# Editing an antibody Fv against an ATP synthase delta/epsilon subunit

The target is the ATP synthase F1 complex delta/epsilon subunit N-terminal domain-containing protein from Candidatus Levybacteria.

Target sequence: MNPDLNNQPLILLKIQTKEGVTFDDKVKAFTSFNEKGIFDVLPQHENFISVIKDKIIIHKASGEDQEIKIDNGVLKVYENEAHVFLGLTEPGKF

Starting Fv, with heavy (HC) and light (LC) chains each numbered sequentially: VH: EVQLLESGGGLVQPGGSLRLSCAASGFTFKYSVMSWVRQAPGKGLEWVSTIQYDGEEKYDAESVKGRFTISRDNSKNTLYLQMNSLRAEDTAVYYCAKVWGWYGPIPDSSFFDPWGQGTLVTVSS VL: QSALTQPRSVSGSPGQSVTISCTGTRSDVGDDNYVSWYQQHPGKAPKVIIYDDSNRPSGVPDRFSGSKSGNTASLTISGLQAEDEADYYCSALADNEILFGGGTKVTVL

The predicted pose of the binder on its target:
């Protein structure tokens, strides 16, 4: 058990593809890109939806970063949960 | 472990130049927004300059605009501050800091975490 | 002028609460901008203790809390301890500049 995590604000990040969930954990923050450029999502961030591209940089609670290359995805941040959907190709299927 | 280590401070005459460096480790520097913040002896904190992760956009405080240039070398994980035309009021401890926030069309949120330990610049005859 | 206004000093006894205000214009501190707070002990670098008005980073005790109402952000230190004696700065983004308040010295009596 890591005592440093007891007081650390975290946000749930769940990354889902057509093949299933590939990441599902609480993280310190994450960074991605949209048409406006780079942005960070931290715990208690405002609710929003964005198309994302290029990559996701996961800032783990341990302090270690994990980089995931993506093409395009949809990010939904709602009530301190971030859901990323990769591999979307057609409107209305979801 | 995230570390920021400033260097290049020292004593310089008014009108002189100095270049500060900040060596970064323990995080993905090339995707991080970085800033310099200074503190004159016995005074408060003053923002100096900010640079985007790729170096394409830079933002300077009015007090240093045209005299200081922030830059970065992402291949070396290093942030720089070139200081020209130095004045006595530029005397301060200069801190390097990593910036977190949301930079899109929604209201900006910016905070500094972590900070380096600082390097002292003294501008005196 | 977009300066952020803080009281010069506040004091309290151990175990009590102190509150530090940070007042700006609506465009500097209002609903659209987030405030962060920094603690600085003598001779040390600043350390973030509150971000996005009310969030605590890892390692910051829950006796530190932040809030915002109108154009005023507030940092409250409850259960005041000797190690809380330090300078405290608020910060916010205004247009094209990052602003700091003038700093507040907290004294523990």
């Amino acid at each position: 058990m890591n005592p440093d995590l007891n007081n650390q604000p975290l946000i749930l990040l769940k990354i889902q593809t057509k093949e299933g969930v590939t990441f599902d954990d609480k993280v310190k923050a994450f960074t991605s890109f949209n048409e406006k450029g780079i942005f960070d999502v931290l715990p208690q961030h405002e609710n929003f939806i964005s198309v994302i591209k290029d990559k996701i940089i996961i800032h783990k609670a341990s302090g270690e970063d994990q980089e995931i290359k993506i093409d395009n995805g949809v990010l939904k941040v709602y009530e301190n949960e971030a859901h990323v959907f990769l591999g979307l190709t057609e409107p209305g299927k979801f | 472990e995230v570390q920021l280590l400033e260097s290049g401070g020292g004593l310089v005459q008014p009108g002189g130049s100095l270049r500060l460096s900040c060596a970064a480790s323990g995080f993905t520097f090339k995707y991080s927004v970085m800033s310099w913040v200074r503190q004159a002896p016995g005074k408060g904190l003053e923002w100096v300059s900010t640079i985007q992760y790729d170096g394409e956009e830079k933002y300077d405080a009015e007090s240093v605009k045209g005299r200081f240039t922030i830059s970065r070398d992402n291949s070396k994980n290093t942030l720089y501050l070139q200081m020209n035309s130095l004045r006595a009021e530029d005397t301060a401890v200069y801190y390097c800091a990593k910036v977190w926030g949301w930079y899109g069309p929604i209201p900006d949120s910016s905070f500094f975490d972590p900070w380096g330990q600082g390097t002292l610049v003294t501008v005196s005859s | 002028q977009s300066a952020l206004t803080q009281p010069r000093s506040v004091s309290g006894s151990p175990g009590q609460s102190v509150t530090i205000s940070c007042t700006g214009t609506r465009s500097d501190v209002g609903d659209d901008n987030y405030v962060s707070w920094y603690q600085q002990h003598p001779g040390k670098a600043p350390k973030v203790i509150i971000y996005d008005d009310s969030n605590r980073p890892s390692g910051v005790p829950d006796r530190f809390s932040g809030s915002k109402s109108g154009n005023t952000a507030s940092l409250t230190i409850s259960g005041l301890q000797a190690e809380d004696e330090a300078d405290y700065y608020c910060s916010a983004l205004a247009d094209n500049e990052i602003l700091f308040g003038g700093g507040t010295k907290v004294t523990v009596l």

All structures and binding outcomes here are computed, not measured.

## Round 1: HC F27V + Y31R + Y103M

The HC F27V + Y31R + Y103M variant is predicted to bind far worse, and no reliable pose emerges. In the parent sequence, HC Tyr31 of CDR-H1 lies against target Phe33, Lys55 and Ile57 and hydrogen-bonds to Lys55. HC Tyr103 rests on target Phe39, while HC Phe27 only grazes target Asp65. Arginine beside a lysine is a plausible liability, but three rings vanish together, so the cause is unresolved.

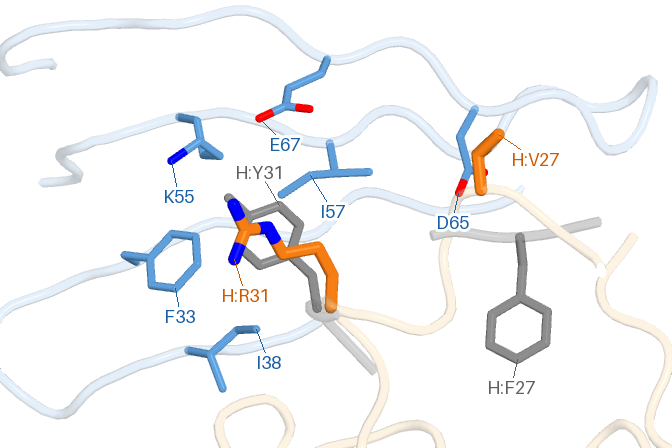
HC Y31R and F27V laid onto the parent pose near target Phe33, Lys55, Ile57 and Asp65, with old side chains gray, new ones orange and target residues blue. Here and below, any dashes link polar atoms that lie close in one sampled model; the text goes by what most predictions agree on, which may be fewer bonds.

## Round 2: HC G101F

When HC G101F is introduced, the modelled complex is weaker. This CDR-H3 position still hydrogen-bonds through its backbone to target Asp40 and even adds a backbone-to-backbone bond, so the contacts do not explain the loss. The parent sequence stays.

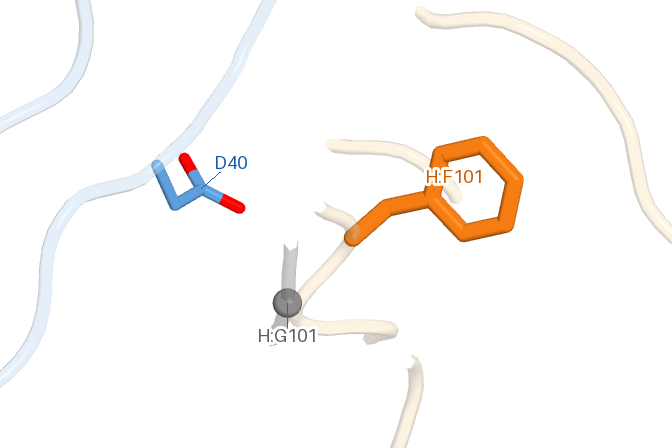
HC G101F beside target Asp40.

## Round 3: HC G101L + P107G

Carrying HC G101L + P107G, the binder forms a stronger predicted interaction, and both edits enter the parent sequence. HC Leu101 makes the same backbone bonds to target Asp40 as phenylalanine, while HC position 107 has no steady contact before or after. HC Trp102 gains packing with target Glu46, and LC Tyr51 and Asn55 gain bonds to the backbones of target Pro43 and Gln44, respectively. Removing proline may let CDR-H3 settle differently, though neither edit is isolated.

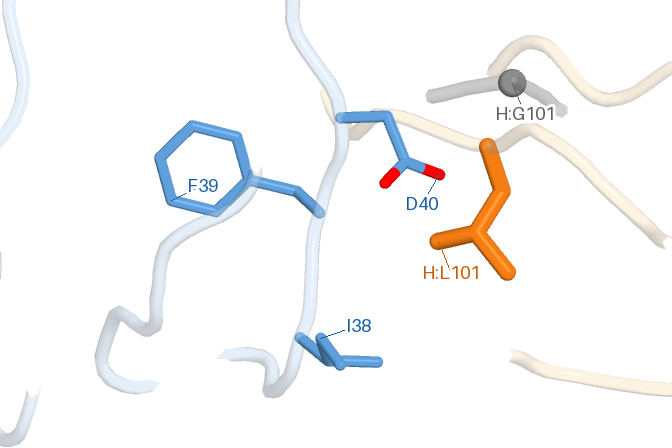
HC G101L with target Ile38, Phe39 and Asp40.

## Round 4: HC K30S

Predicted binding strength for HC K30S seems lower than for the parent sequence, which is retained. HC Lys30 in CDR-H1 only brushes target Glu67, but serine makes no steady contact, and LC Ser58 loses target Pro9. Opposite charges may help even without close contact.

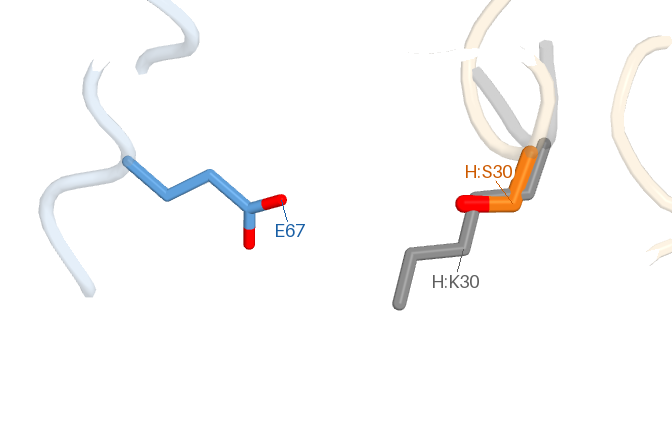
HC K30S near target Glu67.

## Round 5: HC W100Y

For HC W100Y, computed binding deteriorates sharply, and tryptophan stays. HC Trp100 in CDR-H3 spans target Ala29, Asp40, Leu42 and His59, whereas tyrosine reaches only Asp40 and Leu42. This patch appears to need the breadth of the indole, beyond aromatic character alone.

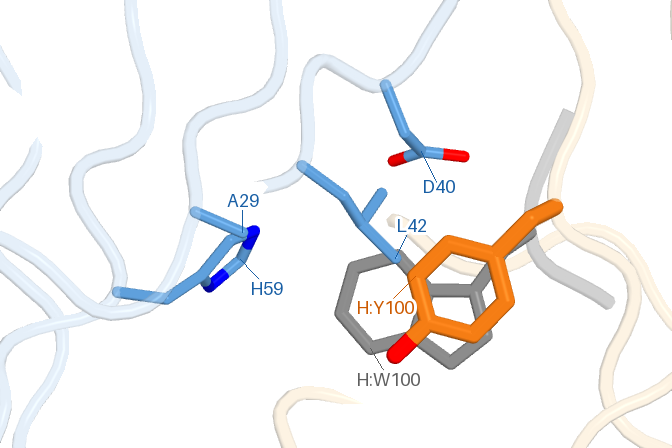
HC W100Y with target Ala29, Asp40, Leu42 and His59.

## Round 6: HC Y103Q

The HC Y103Q variant, modelled with the target, is seemingly a stronger binder and becomes the parent sequence. Tyrosine at this CDR-H3 position lies against target Lys36 and Phe39. Glutamine gives up Phe39 but stays against Lys36 and hydrogen-bonds to its backbone, while LC Ser58 loses target Pro9. A flexible amide may suit this target loop better than a ring.

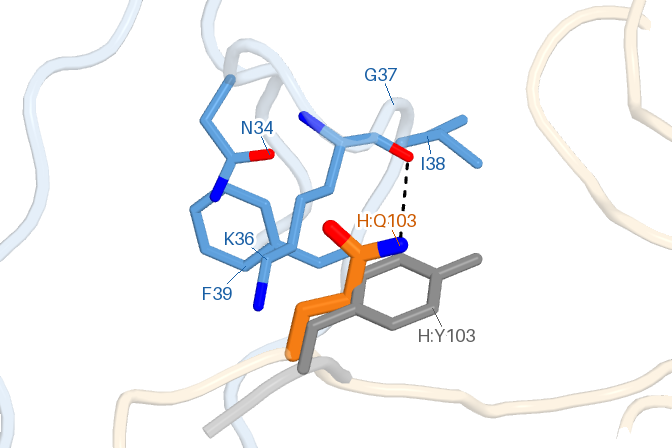
HC Y103Q with target Lys36, Gly37, Ile38 and Phe39.

## Round 7: HC L101D

The HC L101D variant is expected to bind worse and is dropped. The backbone-to-backbone bond with target Asp40 disappears, although the other backbone bond survives, and HC Gln103 no longer rests against target Lys36. Repulsion between neighbouring carboxylates is a likely cause.

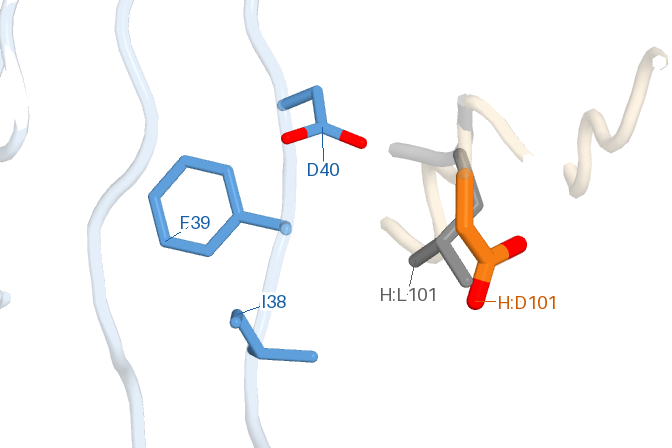
HC L101D with target Ile38, Phe39 and Asp40.

## Round 8: HC G26Q + Q52M + Y53L

When HC G26Q + Q52M + Y53L is introduced, the predicted complex is much weaker, so none is kept. HC Tyr53 in CDR-H2 covers target Phe33 and Ile38, but leucine holds only Ile38. HC position 52 stays marginal to target Ile38, and HC position 26 loses its faint touch on target Gly63.

HC Tyr31 trades packing with target Phe33 and Lys55 for Asp65, HC Thr28 loses its backbone bond to Asp65, and HC Val33 picks up target Ile38. Uncovering Phe33 may be the main cost, though the edits are not separated.

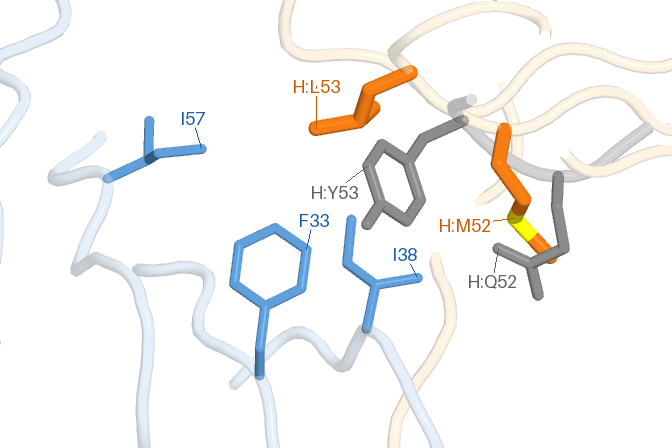
HC Y53L and Q52M with target Phe33, Ile38 and Ile57.

## Round 9: LC S58L

Carrying LC S58L, the binder has a stronger computed interaction than the parent sequence, and the edit is adopted. Serine in CDR-L2 meets only target Gln8, while leucine also reaches Pro9, whose nonpolar ring plausibly suits an aliphatic partner. HC Gln103 also exchanges packing against target Lys36 for a hydrogen bond to it.

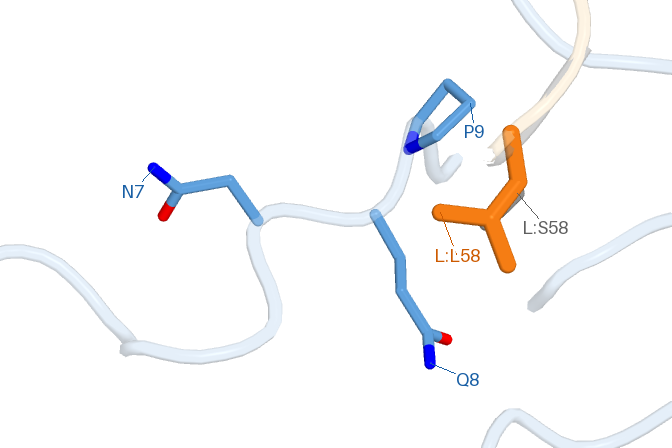
LC S58L with target Asn7, Gln8 and Pro9.

## Round 10: HC I106G + F111V and LC E97K

Predicted binding for HC I106G + F111V and LC E97K seems stronger, and all three edits are carried forward. HC Val111 in CDR-H3 keeps phenylalanine's contact with target Leu42. Neither HC position 106 nor LC position 97 in CDR-L3 steadily contacts the target, before or after, and HC Gln103 loses its newly gained bond to target Lys36. The contacts do not explain the gain; loop flexibility or overall charge may contribute.

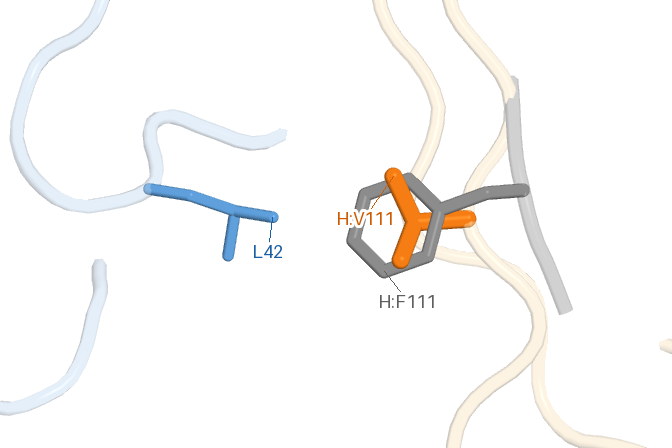
HC F111V beside target Leu42.

## Round 11: HC L101G

For HC L101G, modelled binding probably persists unchanged, and the parent sequence keeps leucine. Glycine preserves both backbone bonds to target Asp40. HC Trp102 and Gly106 gain contacts with target Glu46, while HC Val111 loses target Leu42. The leucine side chain thus looks dispensable here, hinting that P107G mattered in round 3.

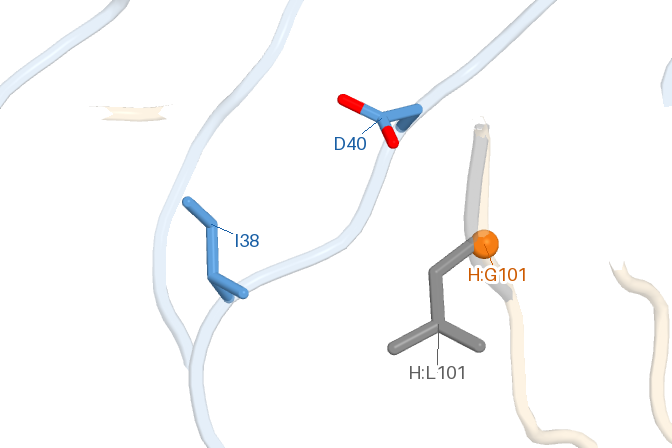
HC L101G with target Ile38 and Asp40.

## Round 12: HC G26T + L101I and LC Y51W

Modelled with the target, HC G26T + L101I and LC Y51W give a seemingly weaker binder, and are discarded. Framework residue LC Tyr51 touches target Leu42 and hydrogen-bonds to the Pro43 backbone; tryptophan lies against both but lacks the bond. HC Ile101 keeps the bonds to target Asp40, HC Thr26 still skims target Gly63, and HC Trp102 gains a bond to target Glu46. The missing tyrosine hydroxyl is a plausible but unisolated cause.

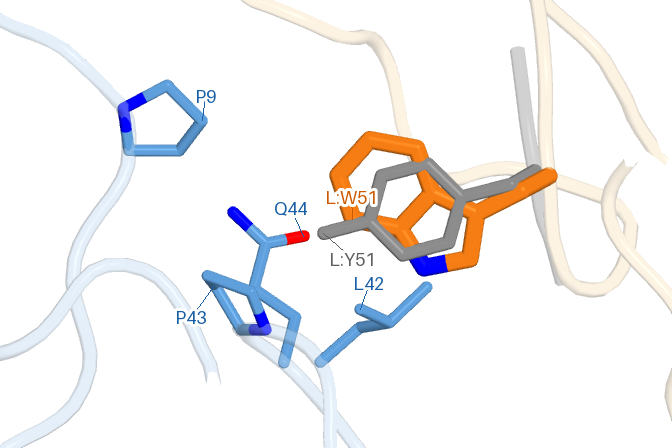
LC Y51W with target Pro9, Leu42, Pro43 and Gln44.

## Round 13: HC T28H

The HC T28H variant binds worse in the prediction, so threonine remains. HC Thr28 in CDR-H1 bonds to target Asp65 through both backbone and side chain. Histidine keeps the backbone bond, but its ring merely leans on Asp65, and HC Tyr31 switches its hydrogen bond from target Lys55 to Glu67. A small hydroxyl seems to fit this carboxylate better.

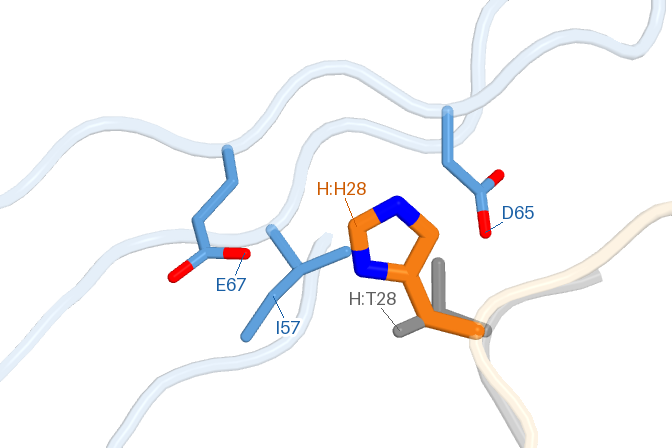
HC T28H with target Ile57, Asp65 and Glu67.

## Round 14: LC R56K

When LC R56K is introduced, the computed complex is about as tight, and the parent sequence stands. LC Arg56 in CDR-L2 only grazes target Pro9 and Gln44, and lysine grazes Gln44 alone. A peripheral swap that preserves charge presumably has little to disturb.

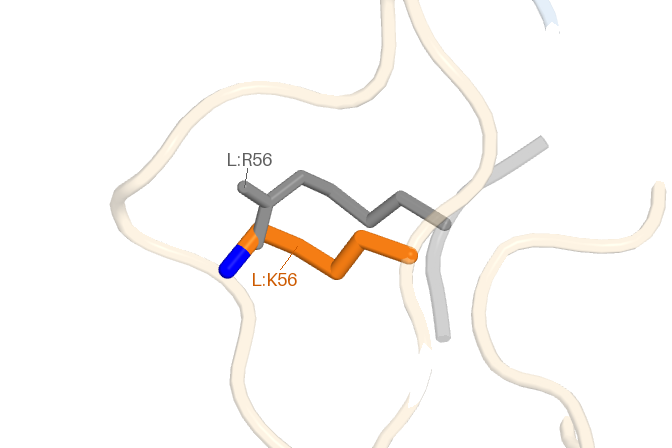
Close-up of LC R56K, with no target residue near enough to draw.

## Round 15: HC G26M

Carrying HC G26M, the binder forms a predicted interaction that roughly matches that of the parent sequence, which is kept. Methionine, like glycine, only skims target Gly63, so this edge of CDR-H1 apparently offers a longer side chain little to grip.

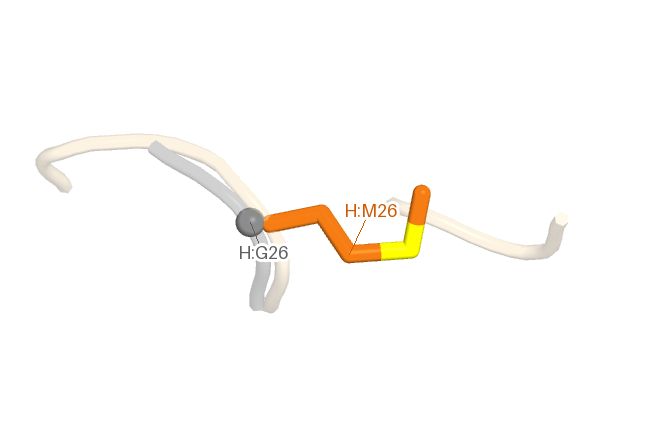
Close-up of HC G26M, with no target residue near enough to draw.

## Round 16: HC G104E and LC Y34E + R56G

Expected binding strength for HC G104E and LC Y34E + R56G is lower, and the parent sequence is unchanged. LC Tyr34 in CDR-L1 by now only brushes target Glu46, and glutamate puts a like charge beside it. HC position 104 stays marginal to target Lys36, and LC Gly56 retains a slight touch on target Gln44 but not Pro9. Repulsion at Glu46 is a reasonable suspect, though all three edits make the binder more negative.

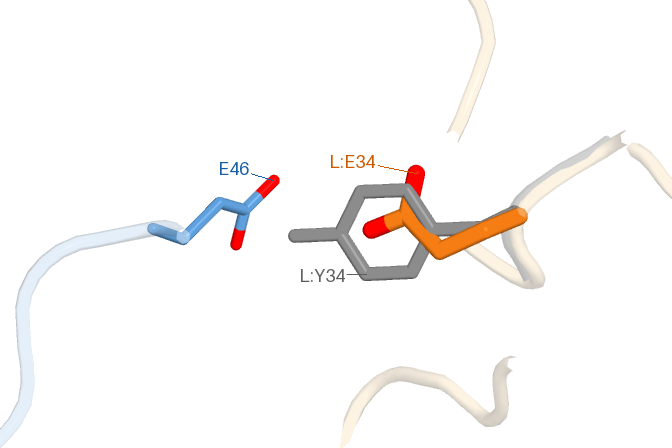
LC Y34E beside target Glu46.

## Round 17: HC Y53L and LC Y51M

For HC Y53L and LC Y51M, predicted binding deteriorates greatly and the pose shifts, so both are rejected. HC Leu53 again keeps target Ile38 but loses Phe33. LC Met51 keeps target Leu42 but lacks the bond to Pro43. HC Tyr31 leaves target Phe33 and its Lys55 bond for Asp65 and Glu67, and HC Thr28 loses its backbone bond to Asp65. The echo of round 8 suggests that HC Tyr53 helps hold CDR-H1 in place, although Y53L is never tested alone.

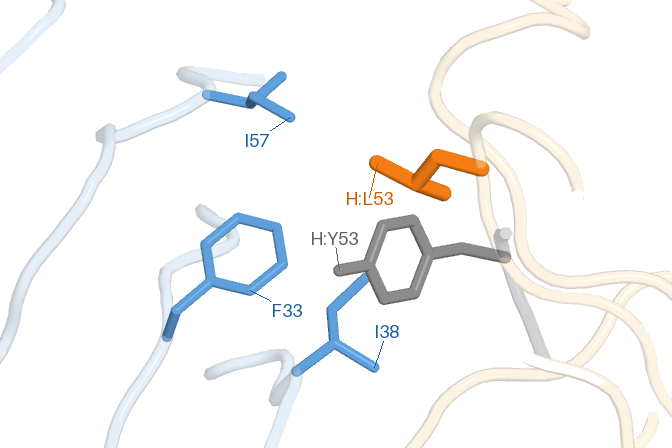
HC Y53L with target Phe33, Ile38 and Ile57.

## The resulting design

The best design comes from round 10 and carries HC G101L + Y103Q + I106G + P107G + F111V and LC S58L + E97K. It is predicted to bind far better than the starting Fv, with a confidently modelled interface.

Final sequence: VH: EVQLLESGGGLVQPGGSLRLSCAASGFTFKYSVMSWVRQAPGKGLEWVSTIQYDGEEKYDAESVKGRFTISRDNSKNTLYLQMNSLRAEDTAVYYCAKVWLWQGPGGDSSVFDPWGQGTLVTVSS VL: QSALTQPRSVSGSPGQSVTISCTGTRSDVGDDNYVSWYQQHPGKAPKVIIYDDSNRPLGVPDRFSGSKSGNTASLTISGLQAEDEADYYCSALADNKILFGGGTKVTVL

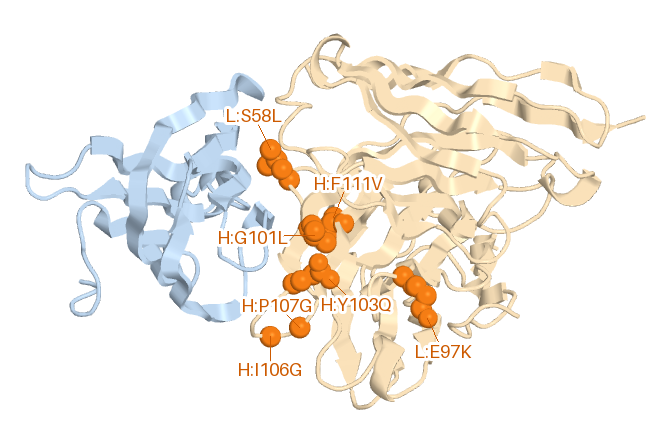
The final complex, with the target pale blue, the binder pale orange and side chains that differ from the start as orange spheres.

## What the predictions favor

On the target's strands, the predictions favor tyrosines at HC 31 and 53 covering Phe33, Ile38, Lys55 and Ile57, and a small hydroxyl at HC 28 for Asp65. They favor lysine over serine at HC 30, near target Glu67.

In CDR-H3, they favor tryptophan at HC 100 across target Ala29, Asp40, Leu42 and His59. HC 101 binds target Asp40 through its backbone, with leucine or glycine serving about equally. Glutamine is preferred to tyrosine at HC 103, and valine suffices at HC 111 against target Leu42. HC Trp102 lies against target Phe39, His45 and Phe48, and HC Pro105 against Phe48, but neither is tested.

On the target's loops, the models favor LC Tyr51 and the untested LC Asn55 for backbone bonds to Pro43 and Gln44, and leucine at LC 58 against Gln8 and Pro9.

They argue against acidic side chains near target Asp40 and probably Glu46, phenylalanine at HC 101, and shrinking the aromatics at HC 100 and probably HC 31 and 53.